A protein surface that sets acidic side chains beside exposed hydrophobic ones poses a double problem: a binder must cover the nonpolar groups without leaving the neighbouring carboxylates short of water or polar partners. The site considered here, on a lipocalin-like domain-containing protein from Rhodospirillales, is of this kind, and much of it is built from loops.

The target sequence is: MTGKAHPMLGKWQITSMDLWDGAFIDLLGPGYIRFDADGGGEFAFGAVQGGLDCGFASHSIDFTWEGSDEMDPARCDDDAQLEEDGTITGEIRSHRGDEASFTTRRW

The starting design, a helical minibinder of 90 residues, is: SNEALEKAKSFLEVVERFEERGRDNPEREKKLKFVYENLRKVAEIALKDLSKTKEELKRIVEEYAKEFKDPLNKALFLKIANALVDKLFQ

In silico complex, binder last:
Amino acid sequence: MTGKAHPMLGKWQITSMDLWDGAFIDLLGPGYIRFDADGGGEFAFGAVQGGLDCGFASHSIDFTWEGSDEMDPARCDDDAQLEEDGTITGEIRSHRGDEASFTTRRW
Amino acid sequence: SNEALEKAKSFLEVVERFEERGRDNPEREKKLKFVYENLRKVAEIALKDLSKTKEELKRIVEEYAKEFKDPLNKALFLKIANALVDKLFQ
């Protein structure tokens, strides 16, 4: 029997961030983060996007990402965790050291 | 209509968020000032005349795009401006 898939896999809509309102988050489409079983993934919100390289723990994911922020190359290490209410929360640090917390719901 | 006004205000608010990012970072401001200025011009036109069509606003965006010398800044301007115009008519 295969093991159970990690509970954080799949696509999650970013529903709020502490630094940005919904109009900004959803500028180029609904903001999201997706974690893939092969350890990949991606996120996009506002004018920021990145591809993920994930390390899995039982209820959290540490990831590095590489992509762009307003078309500047950007890369950072960040994390996300599964909450008891079934949402994912985490941080995505901006290219310049700003930290934006985020909250999600399943897509 | 009231919906059109609220969408045009939201457009301007998103532009203001980009401007705030620039003011907090001198290198970003120096690099992207012209992008932010032209986004604001489009937002103000949309807010001033709620009867403009999507096609009219996209034509205005293209005219402002011609003023860009830096191709990356032009691409960024077009990407953000066109997305904001599309949202006005969703």
């Amino acid at each position: 029997m295969t093991g159970k898939a990690h509970p954080m896999l799949g696509k999650w809509q970013i529903t709020s961030m502490d630094l940005w309102d919904g109009a900004f988050i959803d500028l180029l489409g609904p903001g999201y983060i997706r974690f893939d079983a092969d350890g990949g993934g991606e996120f996009a919100f506002g004018a920021v996007q990145g591809g993920l390289d994930c390390g899995f723990a039982s209820h959290s994911i540490d990831f590095t990402w590489e992509g762009s922020d307003e078309m500047d190359p950007a890369r950072c290490d960040d994390d996300a965790q599964l909450e008891e209410d079934g949402t994912i929360t985490g941080e995505i640090r901006s290219h310049r050291g700003d930290e934006a917390s985020f909250t999600t719901r399943r897509w | 209509s009231n919906e059109a006004l609220e969408k045009a205000k939201s457009f301007l608010e998103v532009v203001e968020r980009f401007e705030e990012r620039g003011r907090d970072n001198p290198e970003r401001e120096k690099k992207l000032k012209f992008v932010y200025e032209n986004l604001r011009k489009v937002a103000e036109i949309a807010l001033k005349d709620l009867s403009k069509t999507k096609e009219e606003l996209k034509r205005i965006v293209e005219e402002y795009a011609k003023e860009f010398k830096d191709p990356l800044n032009k691409a960024l301007f077009l990407k953000i401006a066109n997305a904001l115009v599309d949202k006005l008519f969703q």

All structures and effects described here come from computational assessment of the interface, not from experiment. Each round makes one substitution in the binder and compares the result with the baseline, the best design up to that point.

The first round changes Arg21, in helix 1 of the binder, to Val, and the design ranks far worse. The arginine lies against the target's Trp20 and forms salt bridges with Asp69 and Glu70. Valine has neither the reach nor the charge to do this, which probably explains the loss, although the variant cannot be placed on the target reliably enough to describe its contacts.

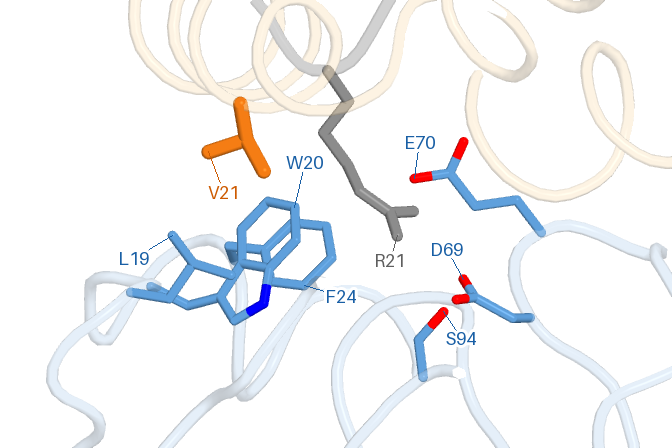
Binder Arg21 to Val, with the old side chain in gray, the new one in orange and target residues, including Trp20, Asp69 and Glu70, in blue. The close-ups each come from a single predicted structure, whose polar contacts are dashed; some don't hold up in repeat predictions, and the text doesn't count them.

Computed binding goes down when Tyr36, in helix 2, is changed to Ala. The tyrosine hydrogen-bonds to the target's Glu70, whereas alanine makes no lasting contact. The effect seems to spread to helix 1, where binder residues Val14, Arg17 and Phe18 lose their packing against the target's Ala23, Phe24 and Ala47, respectively, and binder Asp24 comes close to the like-charged target Asp98. A new hydrogen bond from binder Lys31 to the Glu70 backbone evidently does not compensate.

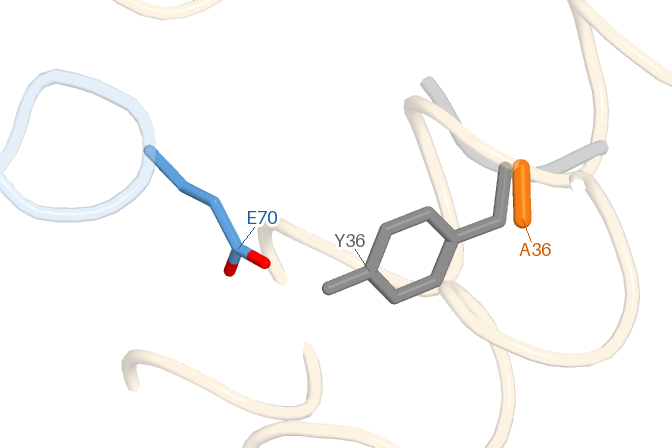
Binder Tyr36 to Ala, beside the target's Glu70.

The next round substitutes Arg21 to Met, which ranks far lower than the baseline. Again no dependable bound arrangement emerges. Methionine is long and flexible enough to imitate the arginine's nonpolar stem against target Trp20, but it cannot pair with Asp69 or Glu70. Taken with the valine result, this suggests that the position needs the charged head group, and that hydrophobic bulk is insufficient.

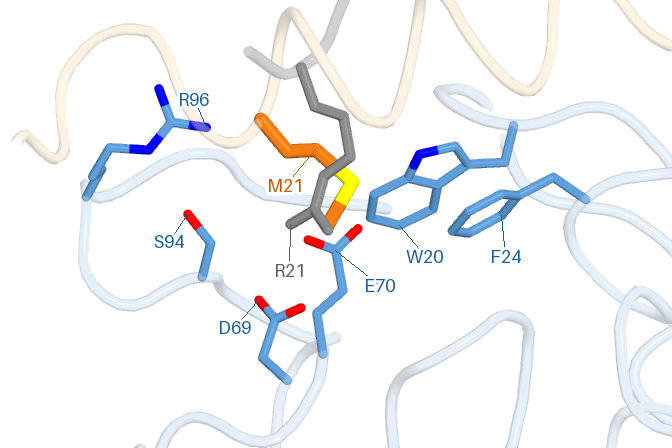
Binder Arg21 to Met, among target residues that include Trp20, Phe24, Asp69 and Glu70.

With Asp24 to Asn, at the end of helix 1, the design ranks far better. Direct contacts explain little of this, since the aspartate has no consistent partner and the asparagine only grazes the target's Asp98. A plausible reading is electrostatic: the amide keeps nearly the same shape while removing a negative charge near an acidic surface. Asn24 is carried forward in the baseline.

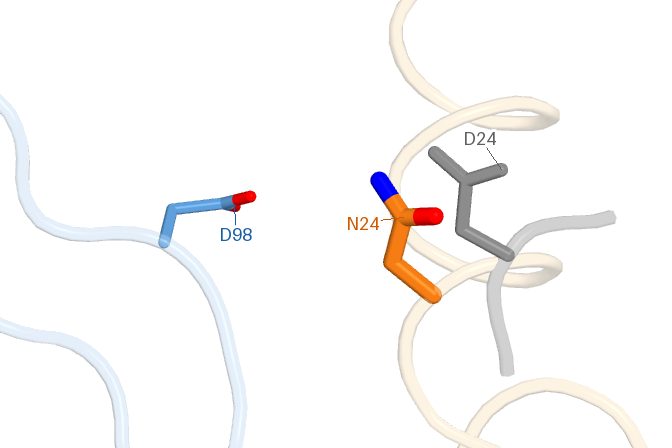
Binder Asp24 to Asn, near the target's Asp98.

Changing Leu32 to His in helix 2 is expected to help. Leucine simply rests against the target's Glu70, while histidine preserves that packing and adds a hydrogen bond. The gain probably comes from giving a polar partner to a glutamate that the binder partly covers. His32 joins Asn24 in the baseline.

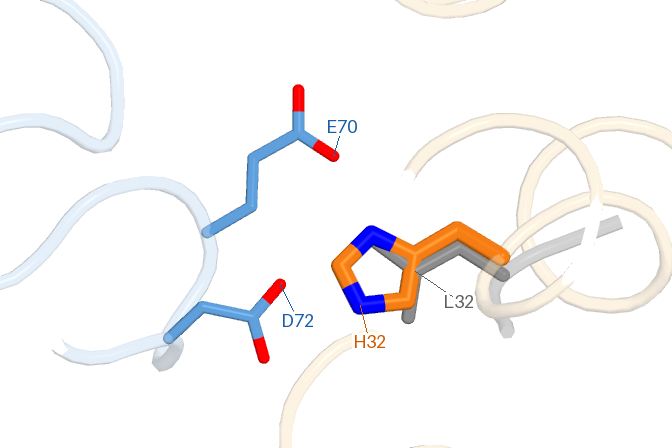
Binder Leu32 to His, with the target's Glu70 and Asp72.

In helix 4, Ala83 to Leu sends computed binding sharply down. The alanine sits against the target's Leu27, and the larger leucine meets Leu28 instead. Binder Asn24 gains packing with target Asp98, and binder Lys87 gains a hydrogen bond to the Leu27 backbone, so the contacts alone do not account for the drop. A small side chain may be needed for the helix to seat properly.

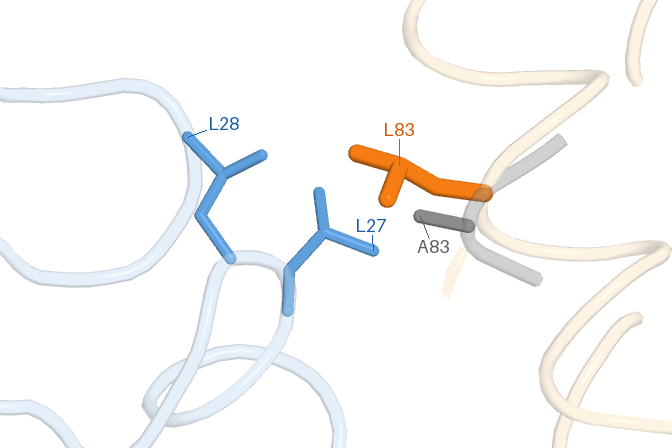
Binder Ala83 to Leu, facing the target's Leu27 and Leu28.

Asn25 to Glu, in the loop after helix 1, leaves the ranking about where it was. The asparagine brushes the target's His95 and Arg96, and the glutamate forms a hydrogen bond to Ser94. Any benefit from that bond may be offset by the cost of bringing another carboxylate toward an acidic site. The baseline keeps Asn25.

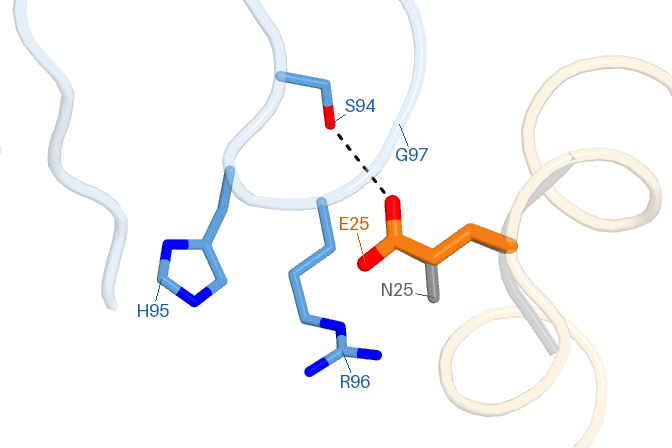
Binder Asn25 to Glu, alongside the target's Ser94, His95, Arg96 and Gly97.

The design ranks far lower when Leu76, in helix 4, is changed to Val. Leucine spans the target's Glu70 and Met71, but the shorter valine reaches only Met71. Binder His32 also loses its hydrogen bond and its packing with Glu70, which suggests that Leu76 helps hold this glutamate where helix 2 can engage it.

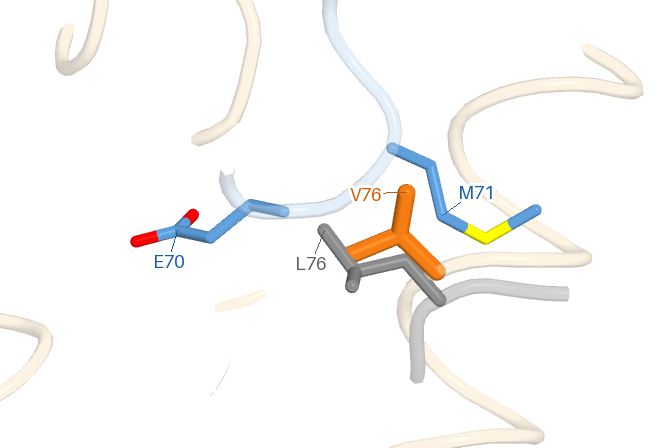
Binder Leu76 to Val, with the target's Glu70 and Met71.

Substituting Glu20 to Tyr in helix 1 makes little difference to computed binding. The binder's glutamate makes only glancing contact with the target's Trp20, whereas the tyrosine lies against it. Aromatic packing is often favorable, but here it appears to add little, perhaps because binder Arg21 already covers part of the tryptophan. The substitution is not retained.

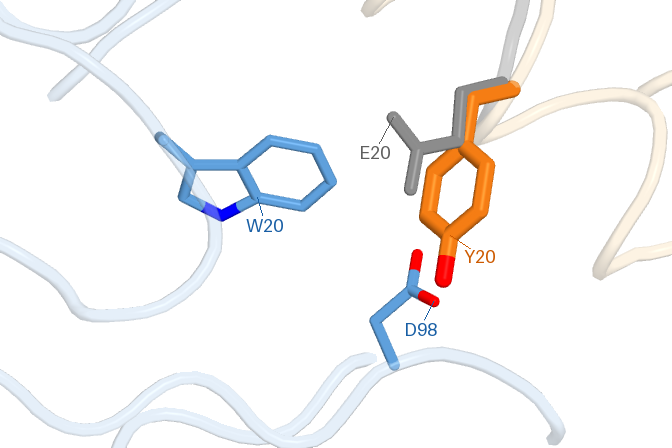
Binder Glu20 to Tyr, with the target's Trp20 and Asp98.

At the same position, Glu20 to Val ranks about level with the baseline. Valine also settles against the target's Trp20, and binder Asn24 gains packing with target Asp98. Since acidic, aromatic and small branched side chains fare alike, the position seems permissive, and Glu20 stays.

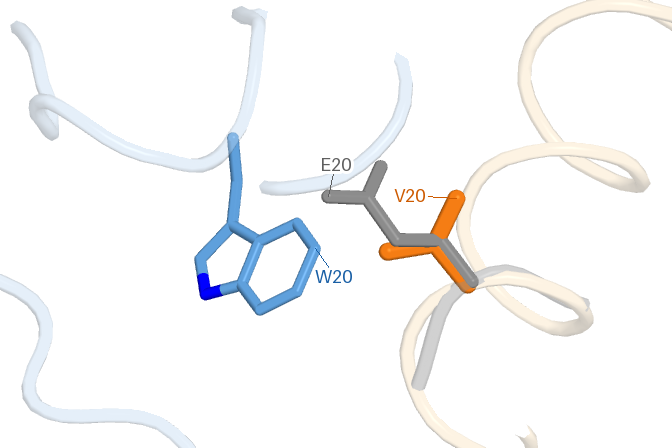
Binder Glu20 to Val, next to the target's Trp20.

Leu76 to Ser is expected to hurt. Like valine, serine keeps contact with the target's Met71 but not Glu70, and binder His32 loses its hydrogen bond to that glutamate. Binder Ala75 and Lys79 also lose their packing against Met71. Both substitutions point to a need for leucine's reach, although the contacts do not clearly explain why serine costs less than valine.

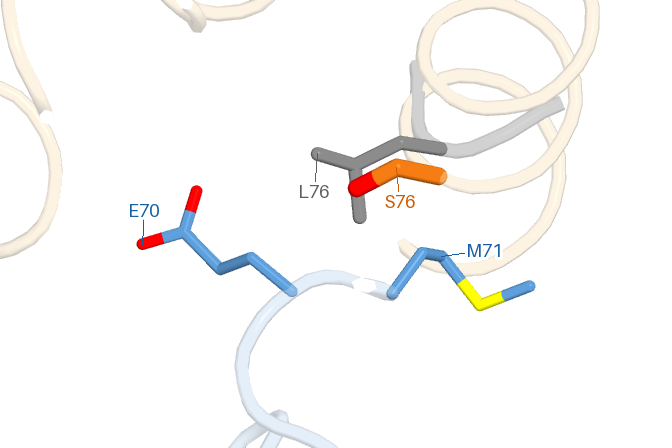
Binder Leu76 to Ser, beside the target's Glu70 and Met71.

Computed binding goes up with Arg17 to Gln in helix 1. Although the arginine forms a salt bridge with the target's Asp21 in the starting design, in the current baseline it only lies against Trp20 and Phe24. Glutamine keeps these aromatic contacts and hydrogen-bonds to both the backbone and the side chain of Asp21, while binder Asn24 gains packing with target Asp98. A well-placed amide thus appears more useful here than a positive charge. Gln17 enters the baseline.

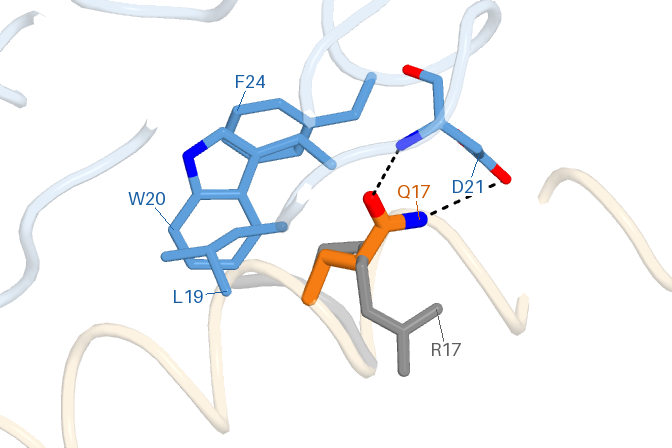
Binder Arg17 to Gln, among the target's Leu19, Trp20, Asp21 and Phe24.

One helical turn earlier, Glu13 to Gly ranks much the same as the new baseline. Glycine removes a negative charge close to the target's Asp21 and makes no persistent contact of its own, while binder Arg28 gains packing against target Glu70. The repulsion may be weak, or its relief may be cancelled by glycine's low helix propensity. Glu13 is kept.

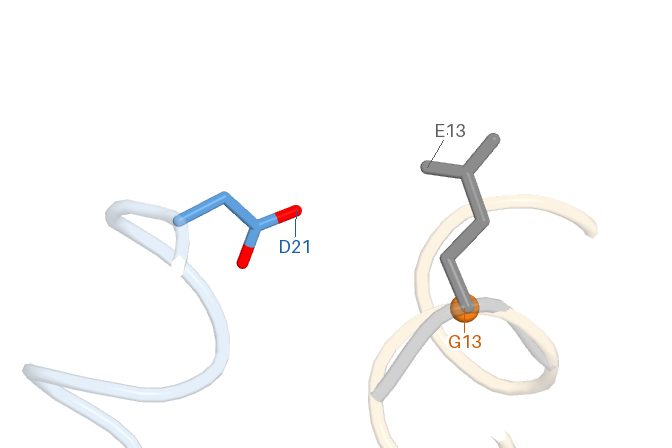
Binder Glu13 to Gly, near the target's Asp21.

Lys87 to Arg, in helix 4, is expected neither to help nor to hurt. Lysine hydrogen-bonds to the backbone of the target's Asp26 and leans on Leu27. Arginine keeps the Asp26 bond, adds one to the backbone of target Ala23, and shifts its packing from Leu27 to Ala23. The exchange appears roughly even, and Lys87 remains.

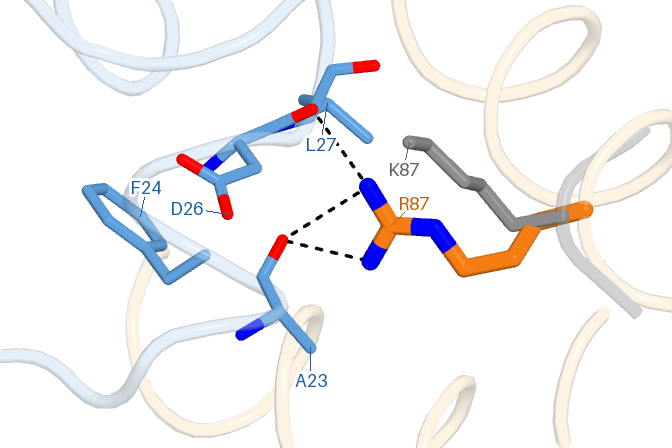
Binder Lys87 to Arg, with the target's Ala23, Phe24, Asp26 and Leu27.

When His32 is changed to Lys, computed binding holds steady. The histidine's hydrogen bond and packing with the target's Glu70 give way to a hydrogen bond to the Glu70 backbone and a salt bridge with Asp72. Both residues offer this acidic loop a polar partner, as the original leucine could not, which may be why they perform alike. The baseline retains His32.

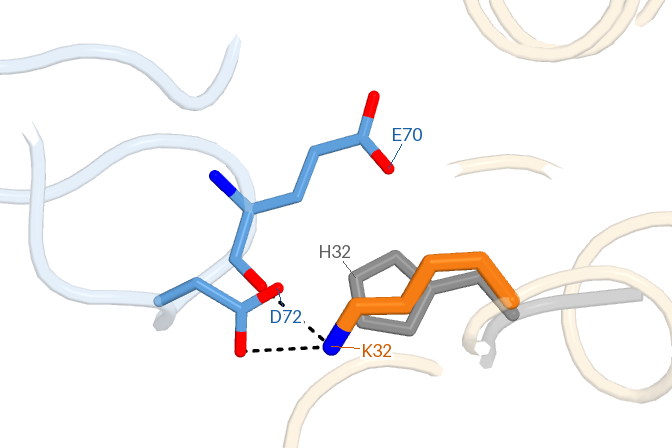
Binder His32 to Lys, facing the target's Glu70 and Asp72.

The ranking scarcely moves with Ile80 to Thr in helix 4. Both side chains touch the target's Leu27. Threonine shares isoleucine's branching at the beta carbon and apparently retains enough nonpolar surface for this contact, but it brings no advantage and is not adopted.

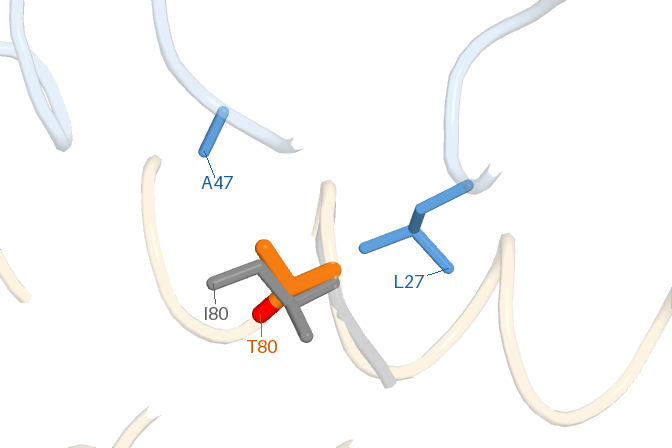
Binder Ile80 to Thr, with the target's Leu27 and Ala47.

Glu13 to Gln ranks on a par with the baseline. The neutral amide removes the like-charge pairing with the target's Asp21 and makes only slight contact with it. Because glutamine suits a helix and still gains nothing, the simplest inference from both substitutions at this position is that the repulsion costs little. The baseline is unchanged.

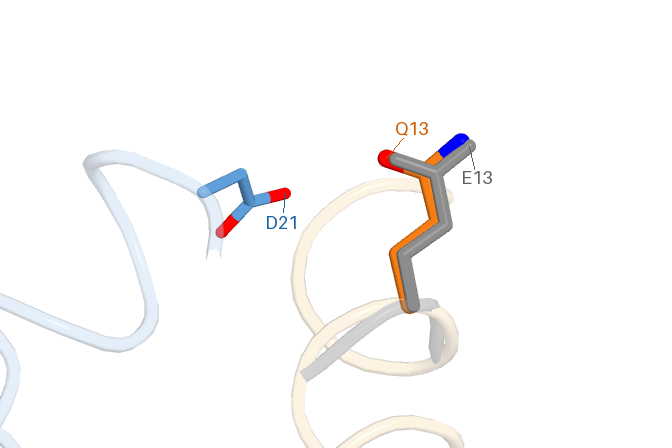
Binder Glu13 to Gln, beside the target's Asp21.

The best design overall combines Arg17 to Gln, Asp24 to Asn and Leu32 to His. It ranks far better than the starting design, and its interface is predicted with confidence.

Its sequence is: SNEALEKAKSFLEVVEQFEERGRNNPEREKKHKFVYENLRKVAEIALKDLSKTKEELKRIVEEYAKEFKDPLNKALFLKIANALVDKLFQ

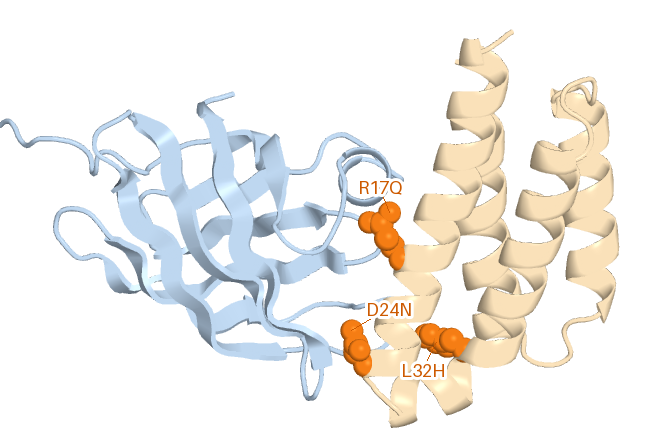
The whole final complex, with the target in pale blue, the binder in pale orange and the substituted side chains Gln17, Asn24 and His32 as orange spheres.

The predictions favor a binder that surrounds the target's acidic loop, from Asp69 to Asp72, with positive charges and hydrogen-bond donors. On the binder, this means arginine at position 21, tyrosine at 36 and a polar donor such as histidine or lysine at 32, supported by leucine at 76 reaching across the target's Glu70 and Met71. Neutral amides are favored at binder position 17, opposite target Asp21, and at 24, opposite target Asp98. The target's hydrophobic patch around Phe24 and Leu27 is covered by binder Val14, Phe18, Ile80, Ala83 and Leu84, although only positions 80 and 83 are varied here.

Binder positions 13, 20, 25, 80 and 87 tolerate the substitutions tried, and extra contacts there bring no clear computed gain. The changes that the predictions disfavor are replacing Arg21 with a nonpolar residue, truncating Tyr36, shortening Leu76, adding leucine's bulk at position 83, and leaving an aspartate at position 24.